A single aspartate stands out at this site. It lies on a target helix alongside two glutamates, and a binder that covers this patch has to reckon with their shared negative charge. The target is a DUF59 domain-containing protein from Micrococcales, and the binder is a 64-residue minibinder. Everything said here about structure and effect is computed by a structural model, not measured; it is likely but unverified.

Target sequence: MTPPRTTAEPAGDERMRQLQAARDALSYVFDPELEVDLVNLGLVYGIEHDADGTIVLTLTLTTPECPLTHRIEQDIDFHLKHVVPAYRISWVWIPRWHEGLITEEGRDMLLTAGYRVSVRKFGL
Starting binder sequence: QDYYSREEMRRRLRERLEKLIRLYEMYMEMYRENPGNEEIAKKVRRLERRIIKYIEYFRKNFAQ

Modelled complex:
């Protein structure tokens, strides 16, 4: 009597894991002016695989004229390059971002945007 | 590993963690003055979970 062979894990589980990992990584990427992450600002319009299996990050900005797009792209790369096998960014400007897209957590973070405490005193 | 300045990213994440801790402290103070306020309690719990995630992420990426 041979033991039953395990079936391969469904592709849907791995795809879902990659999408969630990408979203989690984006929560560590900050808008440099507002100092709130892209997820809580509502700047992530979508995360999905394309036909090649590449993760497409559909992103916008609070203004289309943001001079810091390159900096945001560098930060995204730092946080995603070891998390997913391949990704690309699709910048979109329609629908226009508006402050109603900010999450409740994002609004809380904005309330204290001007306050900072150095953690170096605490050994961090 | 060093494609983007590791020290610059460490500094940015540290500054963010500092803000989160201060926000947590502010809401904890509000909760102590308003015990039983569920809106404040939800904010405190959410921030605590996020701070824990940040500390673990920091350790994974910037272990000293």

The aspartate is the target's Asp108, and its acidic neighbors are Glu104 and Glu105. Elsewhere the site offers greasy and aromatic surface, including Tyr28, Phe30, Phe78 and Met109, and further acids at Glu35, Asp75 and Asp77. The starting binder meets it with two helices. On helix 1, Arg12 pairs with Asp75, Lys19 with Glu35, and Leu23 lies against Asp108, Met109 and Thr112. On helix 2, Lys43, Arg46 and Arg50 face the acids, while Tyr54, Tyr57 and Phe62 supply aromatic contact. This start is the first running best.

The first candidate carries K43M, on helix 2, and is predicted to weaken binding. Lys43 forms salt bridges with the target's Glu104 and Asp108 and also rests against Asp108. Met43 has no reliably predicted placement. Methionine carries no charge, so it cannot replace those salt bridges, which may explain the loss. The running best stays as it was.

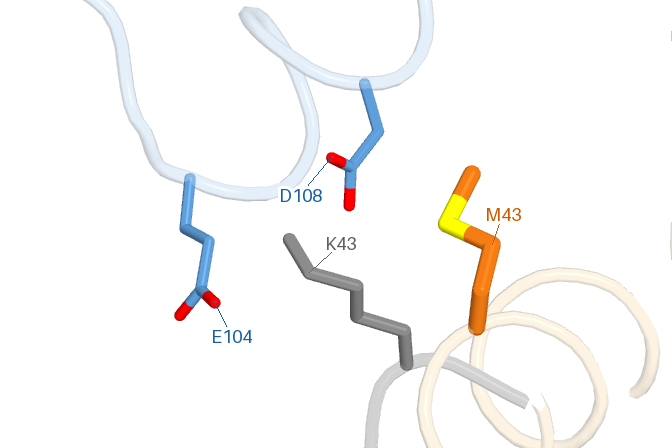
Close-up of K43M with the target's Glu104 and Asp108; the old side chain is gray, the new one orange and the target's residues blue. These views use one predicted model apiece and draw its polar contacts as dashes; the discussion ignores those that don't recur across predictions.

The next candidate combines E18R + K19R, neighbors on helix 1, and its predicted affinity is about level with the running best. Glu18 has no steady contact with the target, and neither does Arg18. At position 19 the salt bridge with the target's Glu35 survives, and Arg19 adds contact with Glu35 and Ala113. The binder's Tyr4 also comes to lie against Arg71. Arginine and lysine share a positive charge, which probably accounts for the small effect at position 19. The pair is not carried forward.

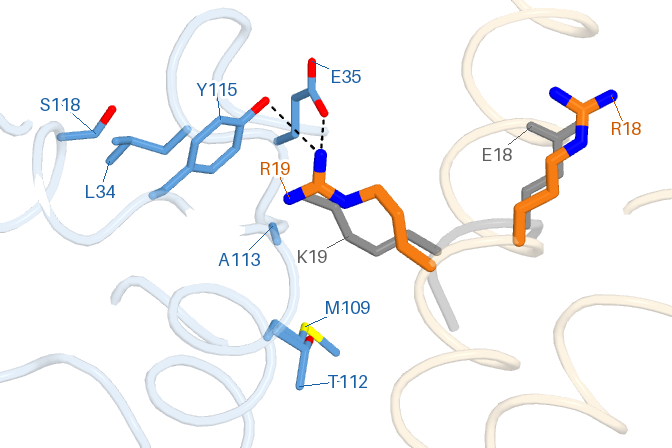
Close-up of K19R and E18R with the target's Leu34, Glu35, Met109, Thr112, Ala113, Tyr115 and Ser118.

L23Q + K53R, one change on each helix, gives a candidate that is expected to hurt binding. Leu23 rests against the target's Asp108, Met109 and Thr112, and Lys53 forms a salt bridge with Asp24. Neither Gln23 nor Arg53 is placed with confidence. Polar glutamine may suit the greasy part of this patch less well than leucine, but the changes come together and the blame cannot be divided. The running best is unchanged.

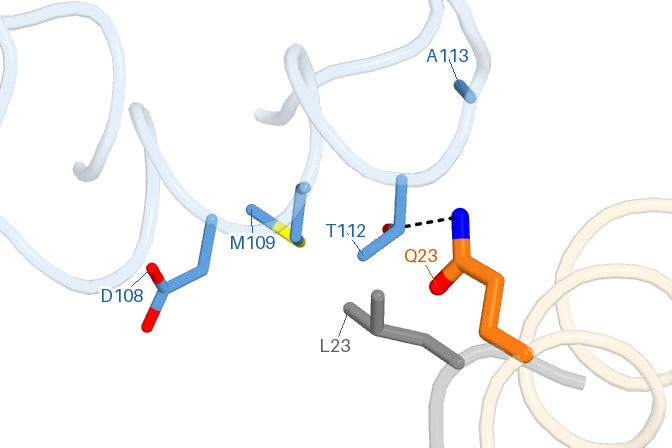
Close-up of L23Q with the target's Asp108, Met109, Thr112 and Ala113.

With Y27I, on helix 1, predicted affinity increases by a large margin. Tyr27 hydrogen-bonds to the target's Asp108 and lies against it; Ile27 keeps no steady contact. Leu20 of the binder now reaches Met109, while Arg50 loses its salt bridge with Asp37. On balance the listed contacts do not explain so large a gain. This candidate becomes the running best, and Ile27 is carried forward.

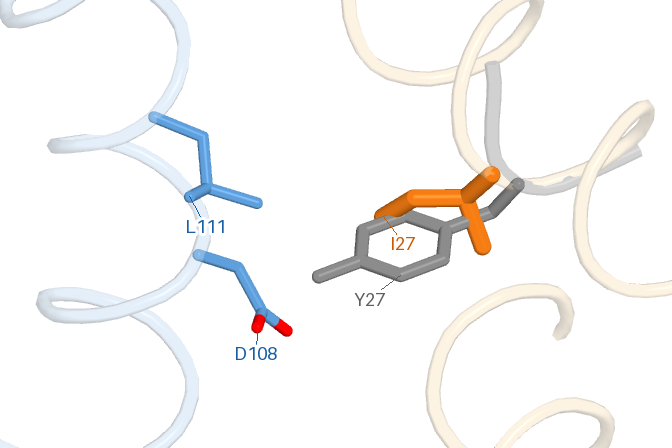
Close-up of Y27I with the target's Asp108 and Leu111.

R16Y, also on helix 1, is predicted to weaken binding greatly. In the running best, Arg16 rests against the target's Phe30 and hydrogen-bonds to the backbone of Glu35. Tyr16 touches Phe30, Glu35, Asp37 and Met109 and hydrogen-bonds to Asp37, and the binder's Arg50 regains its salt bridge with Asp37. The contacts look richer, so they do not explain the loss. Arg16 stays.

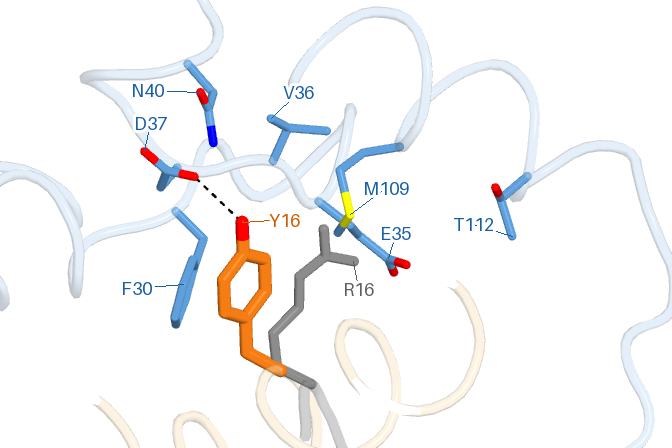
Close-up of R16Y with the target's Phe30, Glu35, Val36, Asp37, Asn40, Met109 and Thr112.

The Y57I candidate, changed on helix 2, shows a large predicted loss. Tyr57 lies against the target's Tyr28 and His79 and hydrogen-bonds to His79. Ile57 has no dependable position at the interface. Isoleucine has neither an aromatic ring nor a hydroxyl, so it can replace neither the ring contact nor the hydrogen bond, a likely reason for the drop. The running best keeps Tyr57.

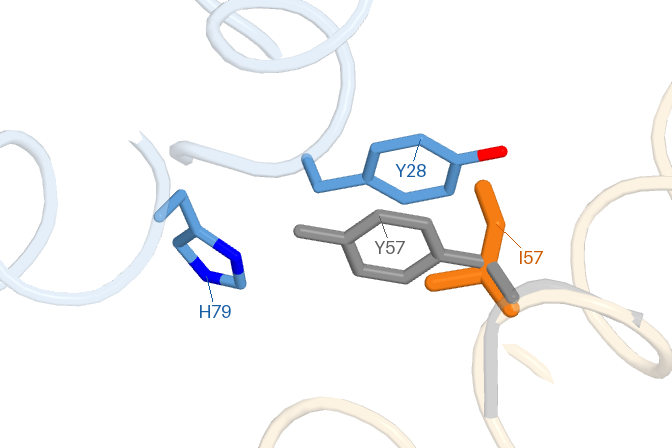
Close-up of Y57I, the variant laid onto the earlier design's pose, with the target's Tyr28 and His79.

R16Q + R46K touches both helices, and binding is predicted to weaken. Gln16 preserves what Arg16 did, both the contact with the target's Phe30 and the hydrogen bond to the backbone of Glu35. Lys46 keeps only a faint touch on Glu105 and loses Arg46's salt bridge with Asp108. Other contacts move too: Arg50 gains a salt bridge with Asp37, while Met9 loses His79 and Lys43 no longer rests against Asp108. The contact losses at position 46 are the more visible, but the pair cannot be separated. Neither change is kept.

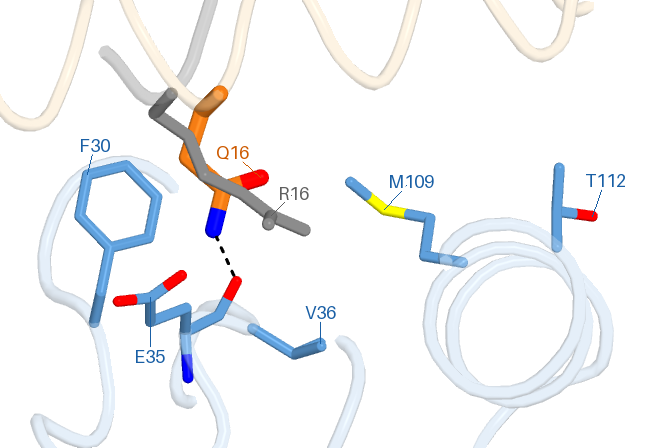
Close-up of R16Q with the target's Phe30, Glu35, Val36, Met109 and Thr112.

The candidate with R46M alone is expected to hurt binding badly. Arg46 rests against the target's Glu105 and forms a salt bridge with Asp108, whereas the location of Met46 is uncertain. A long, greasy side chain among acids is probably unwelcome. Arg46 remains in the running best.

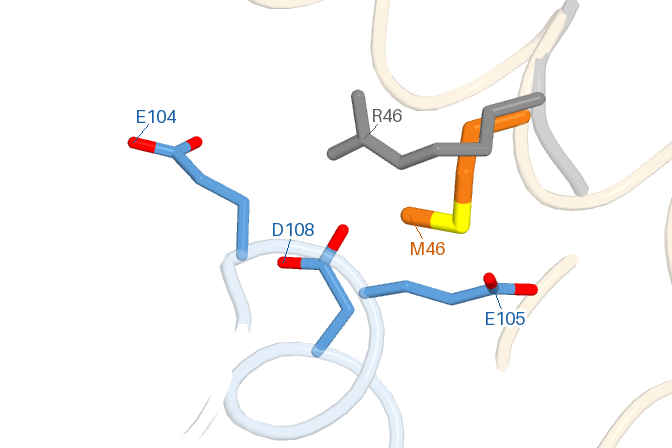
Close-up of R46M, the variant laid onto the earlier design's pose, with the target's Glu104, Glu105 and Asp108.

At the same position, R46A leaves predicted affinity about where it was. Ala46 makes only slight contact with the target's Glu105 and has no salt bridge with Asp108. Losing that salt bridge therefore need not be costly in itself. Alanine's small size may matter, since it puts little greasy surface beside the acids. The running best does not change.

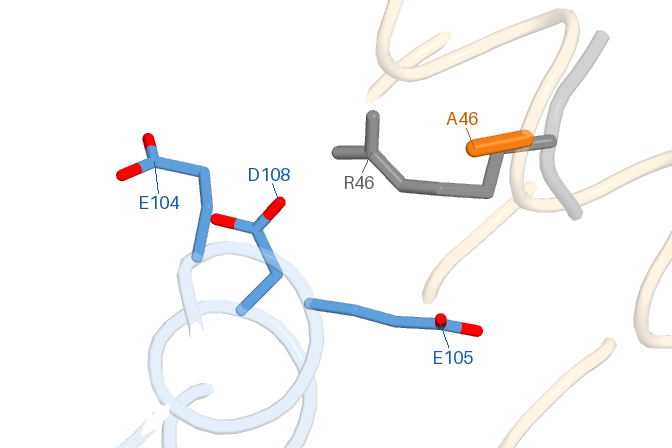
Close-up of R46A with the target's Glu104, Glu105 and Asp108.

Y57R returns to helix 2, and this candidate is predicted to weaken binding. Arg57 still lies against the target's Tyr28 and hydrogen-bonds to His79, at both its side chain and its backbone, but it no longer rests against His79 as Tyr57 does. The binder's Tyr4 gains contact with Phe78 and a hydrogen bond to Lys81, while Met9 loses His79. Hydrogen bonds alone do not seem to make up for the missing aromatic ring. Tyr57 is retained.

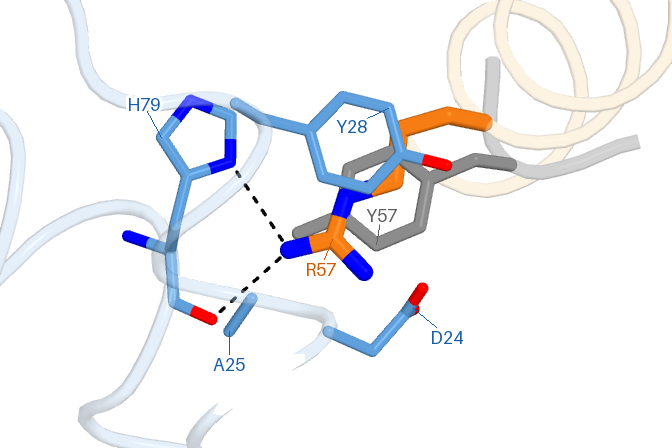
Close-up of Y57R with the target's Asp24, Ala25, Tyr28 and His79.

Y4P, in the loop before helix 1, brings a large predicted gain. Tyr4 has no steady contact with the target in the running best; Pro4 lies against Gln74 and Phe78. Its neighbor Tyr3 now touches Gln74 and Asp77 and hydrogen-bonds to Asp77. Small, nonpolar proline seems to suit the greasy face of Phe78, and the new Tyr3 contacts may add to the effect. This candidate is the new running best, with Pro4 joining Ile27.

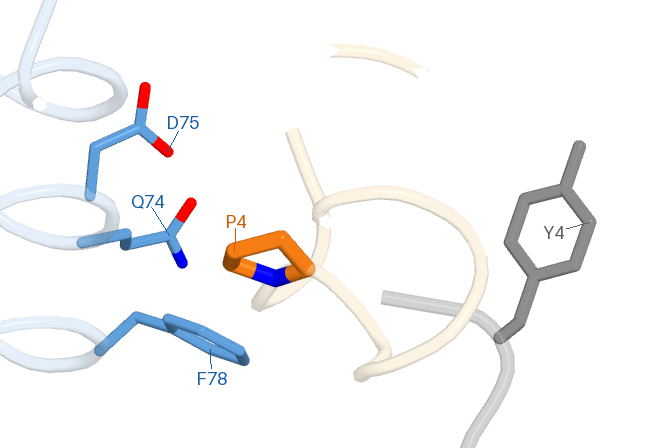
Close-up of Y4P, the old binder laid onto the new pose, with the target's Gln74, Asp75 and Phe78.

The change Y54T, on helix 2, has almost no predicted effect. Tyr54 rests against the target's Tyr28 and Phe30, and Thr54 keeps only Tyr28. Arg16 gains a hydrogen bond to the backbone of Glu35, while Met26 loses Leu111. These shifts may roughly offset one another. Tyr54 stays in place.

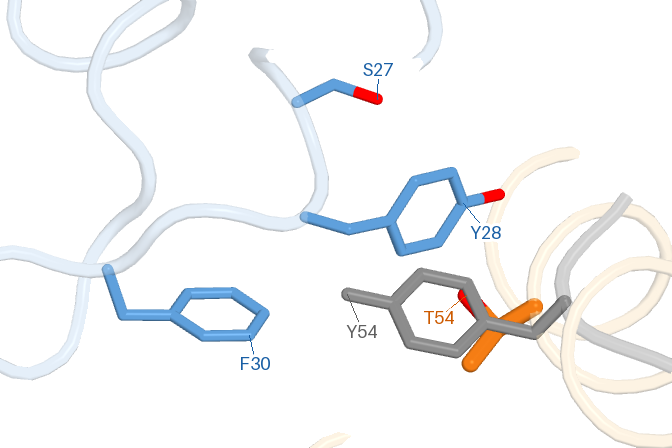
Close-up of Y54T with the target's Ser27, Tyr28 and Phe30.

L23I, on helix 1, yields a candidate predicted to bind about as well as the running best. Leu23 lies against the target's Asp108, Leu111 and Thr112; Ile23 lies against Met109 and Thr112. Ile27 picks up Leu111, and Arg16 gains a hydrogen bond to the backbone of Glu35. Both side chains are greasy and of equal size, which fits the even result. The running best is not replaced.

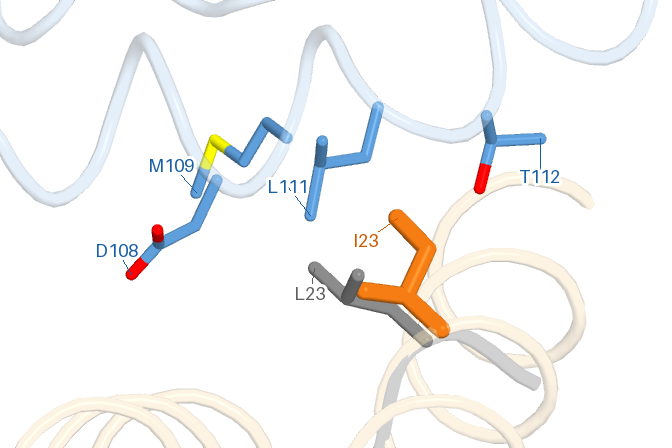
Close-up of L23I with the target's Asp108, Met109, Leu111 and Thr112.

The candidate with L23M + F62K, one change per helix, is predicted to weaken binding. Met23 still reaches the target's Met109 and Thr112, but Lys62 loses the contact Phe62 has with Phe78. Elsewhere, Leu13 gains Phe30, Arg50 gains a salt bridge with Asp37, and Lys53 gains a hydrogen bond to Ser27. Against that, Met26 loses Leu111, Tyr57 loses its hydrogen bond to His79, and the backbone of Lys53 loses its hydrogen bond to Tyr28. Swapping an aromatic ring for a charged chain beside Phe78 is a plausible cause, though the pair leaves it unproven. Neither change is adopted.

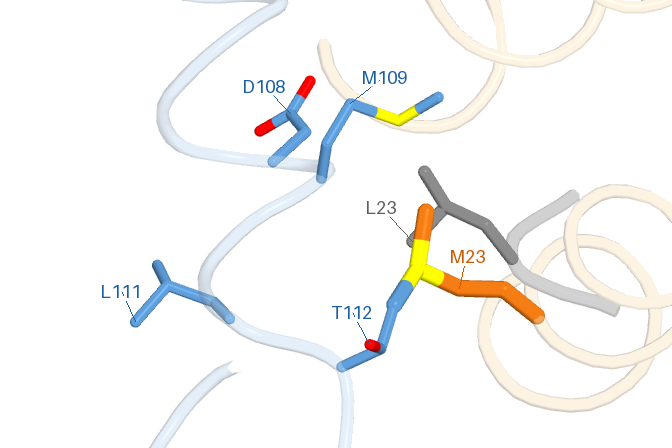
Close-up of L23M with the target's Asp108, Met109, Leu111 and Thr112.

L20N + L23I, both on helix 1, are expected to help, a plain predicted gain. Leu20 rests against the target's Met109, while Asn20 has no steady contact. Ile23 now lies against Thr112 and Tyr115. The whole binder shifts: Lys53 gains a hydrogen bond to Ser27 and contact with Tyr28, while Met26 loses Leu111, Lys43 no longer rests against Asp108, and Tyr54 loses Phe30. L23I alone was about even on this same background, so the gain seems to need L20N, alone or in partnership. The contacts do not show why. Both changes enter the running best.

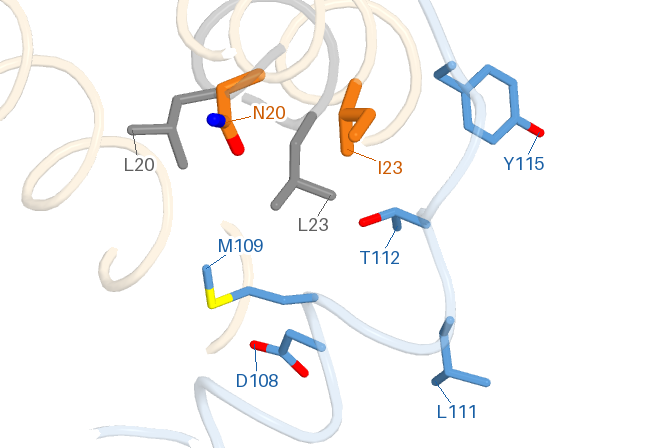
Close-up of L23I and L20N with the target's Asp108, Met109, Leu111, Thr112 and Tyr115.

K53Y, on helix 2, produces a candidate with a large predicted loss. Lys53 hydrogen-bonds to the target's Ser27, rests against Tyr28, and its backbone hydrogen-bonds to Tyr28. For Tyr53 the model gives no trustworthy placement. Tyrosine is bulkier than lysine and lacks its charge, so it may not fit here. Lys53 is kept.

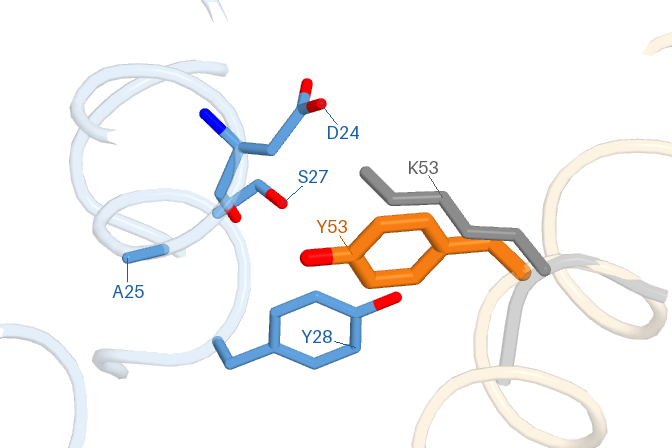
Close-up of K53Y, the variant laid onto the earlier design's pose, with the target's Asp24, Ala25, Ser27 and Tyr28.

The overall best is therefore the start with Y4P, L20N, L23I and Y27I, and its predicted affinity is far higher than the start's.

Final binder sequence: QDYPSREEMRRRLRERLEKNIRIYEMIMEMYRENPGNEEIAKKVRRLERRIIKYIEYFRKNFAQ

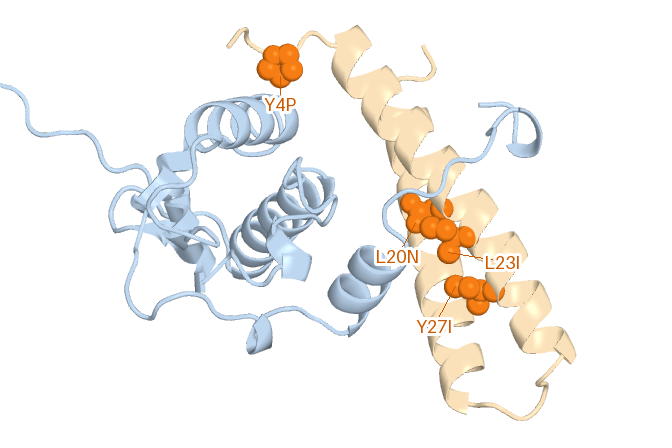
The whole final complex, with the target in pale blue, the binder in pale orange and the side chains that differ from the start as orange spheres.

For this target, the predictions favor a binder that answers acids with positive charge and aromatic surface with rings. Toward Glu104, Glu105 and Asp108, the final design presents Lys43, Arg46 and Arg50. Lysine is favored over methionine at 43. At 46, arginine and alanine come out about even and methionine is much worse, so the lesson there is less that a charge is essential than that a long greasy chain is best avoided. Lys19 and Arg12 pair with Glu35 and Asp75; arginine at 19 looks tolerable, though it was tried only with E18R.

Tyr57 is the clearest aromatic need: it meets Tyr28 and His79, and neither isoleucine nor arginine is an adequate stand-in. Phe62 against Phe78 probably matters too, but its replacement was tested only alongside another change. Position 54 is more forgiving, with threonine about as good as tyrosine. Lys53 suits the area around Ser27 and Tyr28 far better than tyrosine does; arginine there remains unsettled.

On helix 1, a greasy side chain at 23 is a sound choice, with leucine and isoleucine about equal when compared directly. Isoleucine is strongly favored over tyrosine at 27, and arginine over tyrosine at 16, though contacts explain neither. Both are warnings against adding a tyrosine merely to gain a hydrogen bond. Asparagine at 20 is favored together with Ile23. In the first loop, Pro4 beside Tyr3 is strongly favored, giving contact with Gln74, Asp77 and Phe78.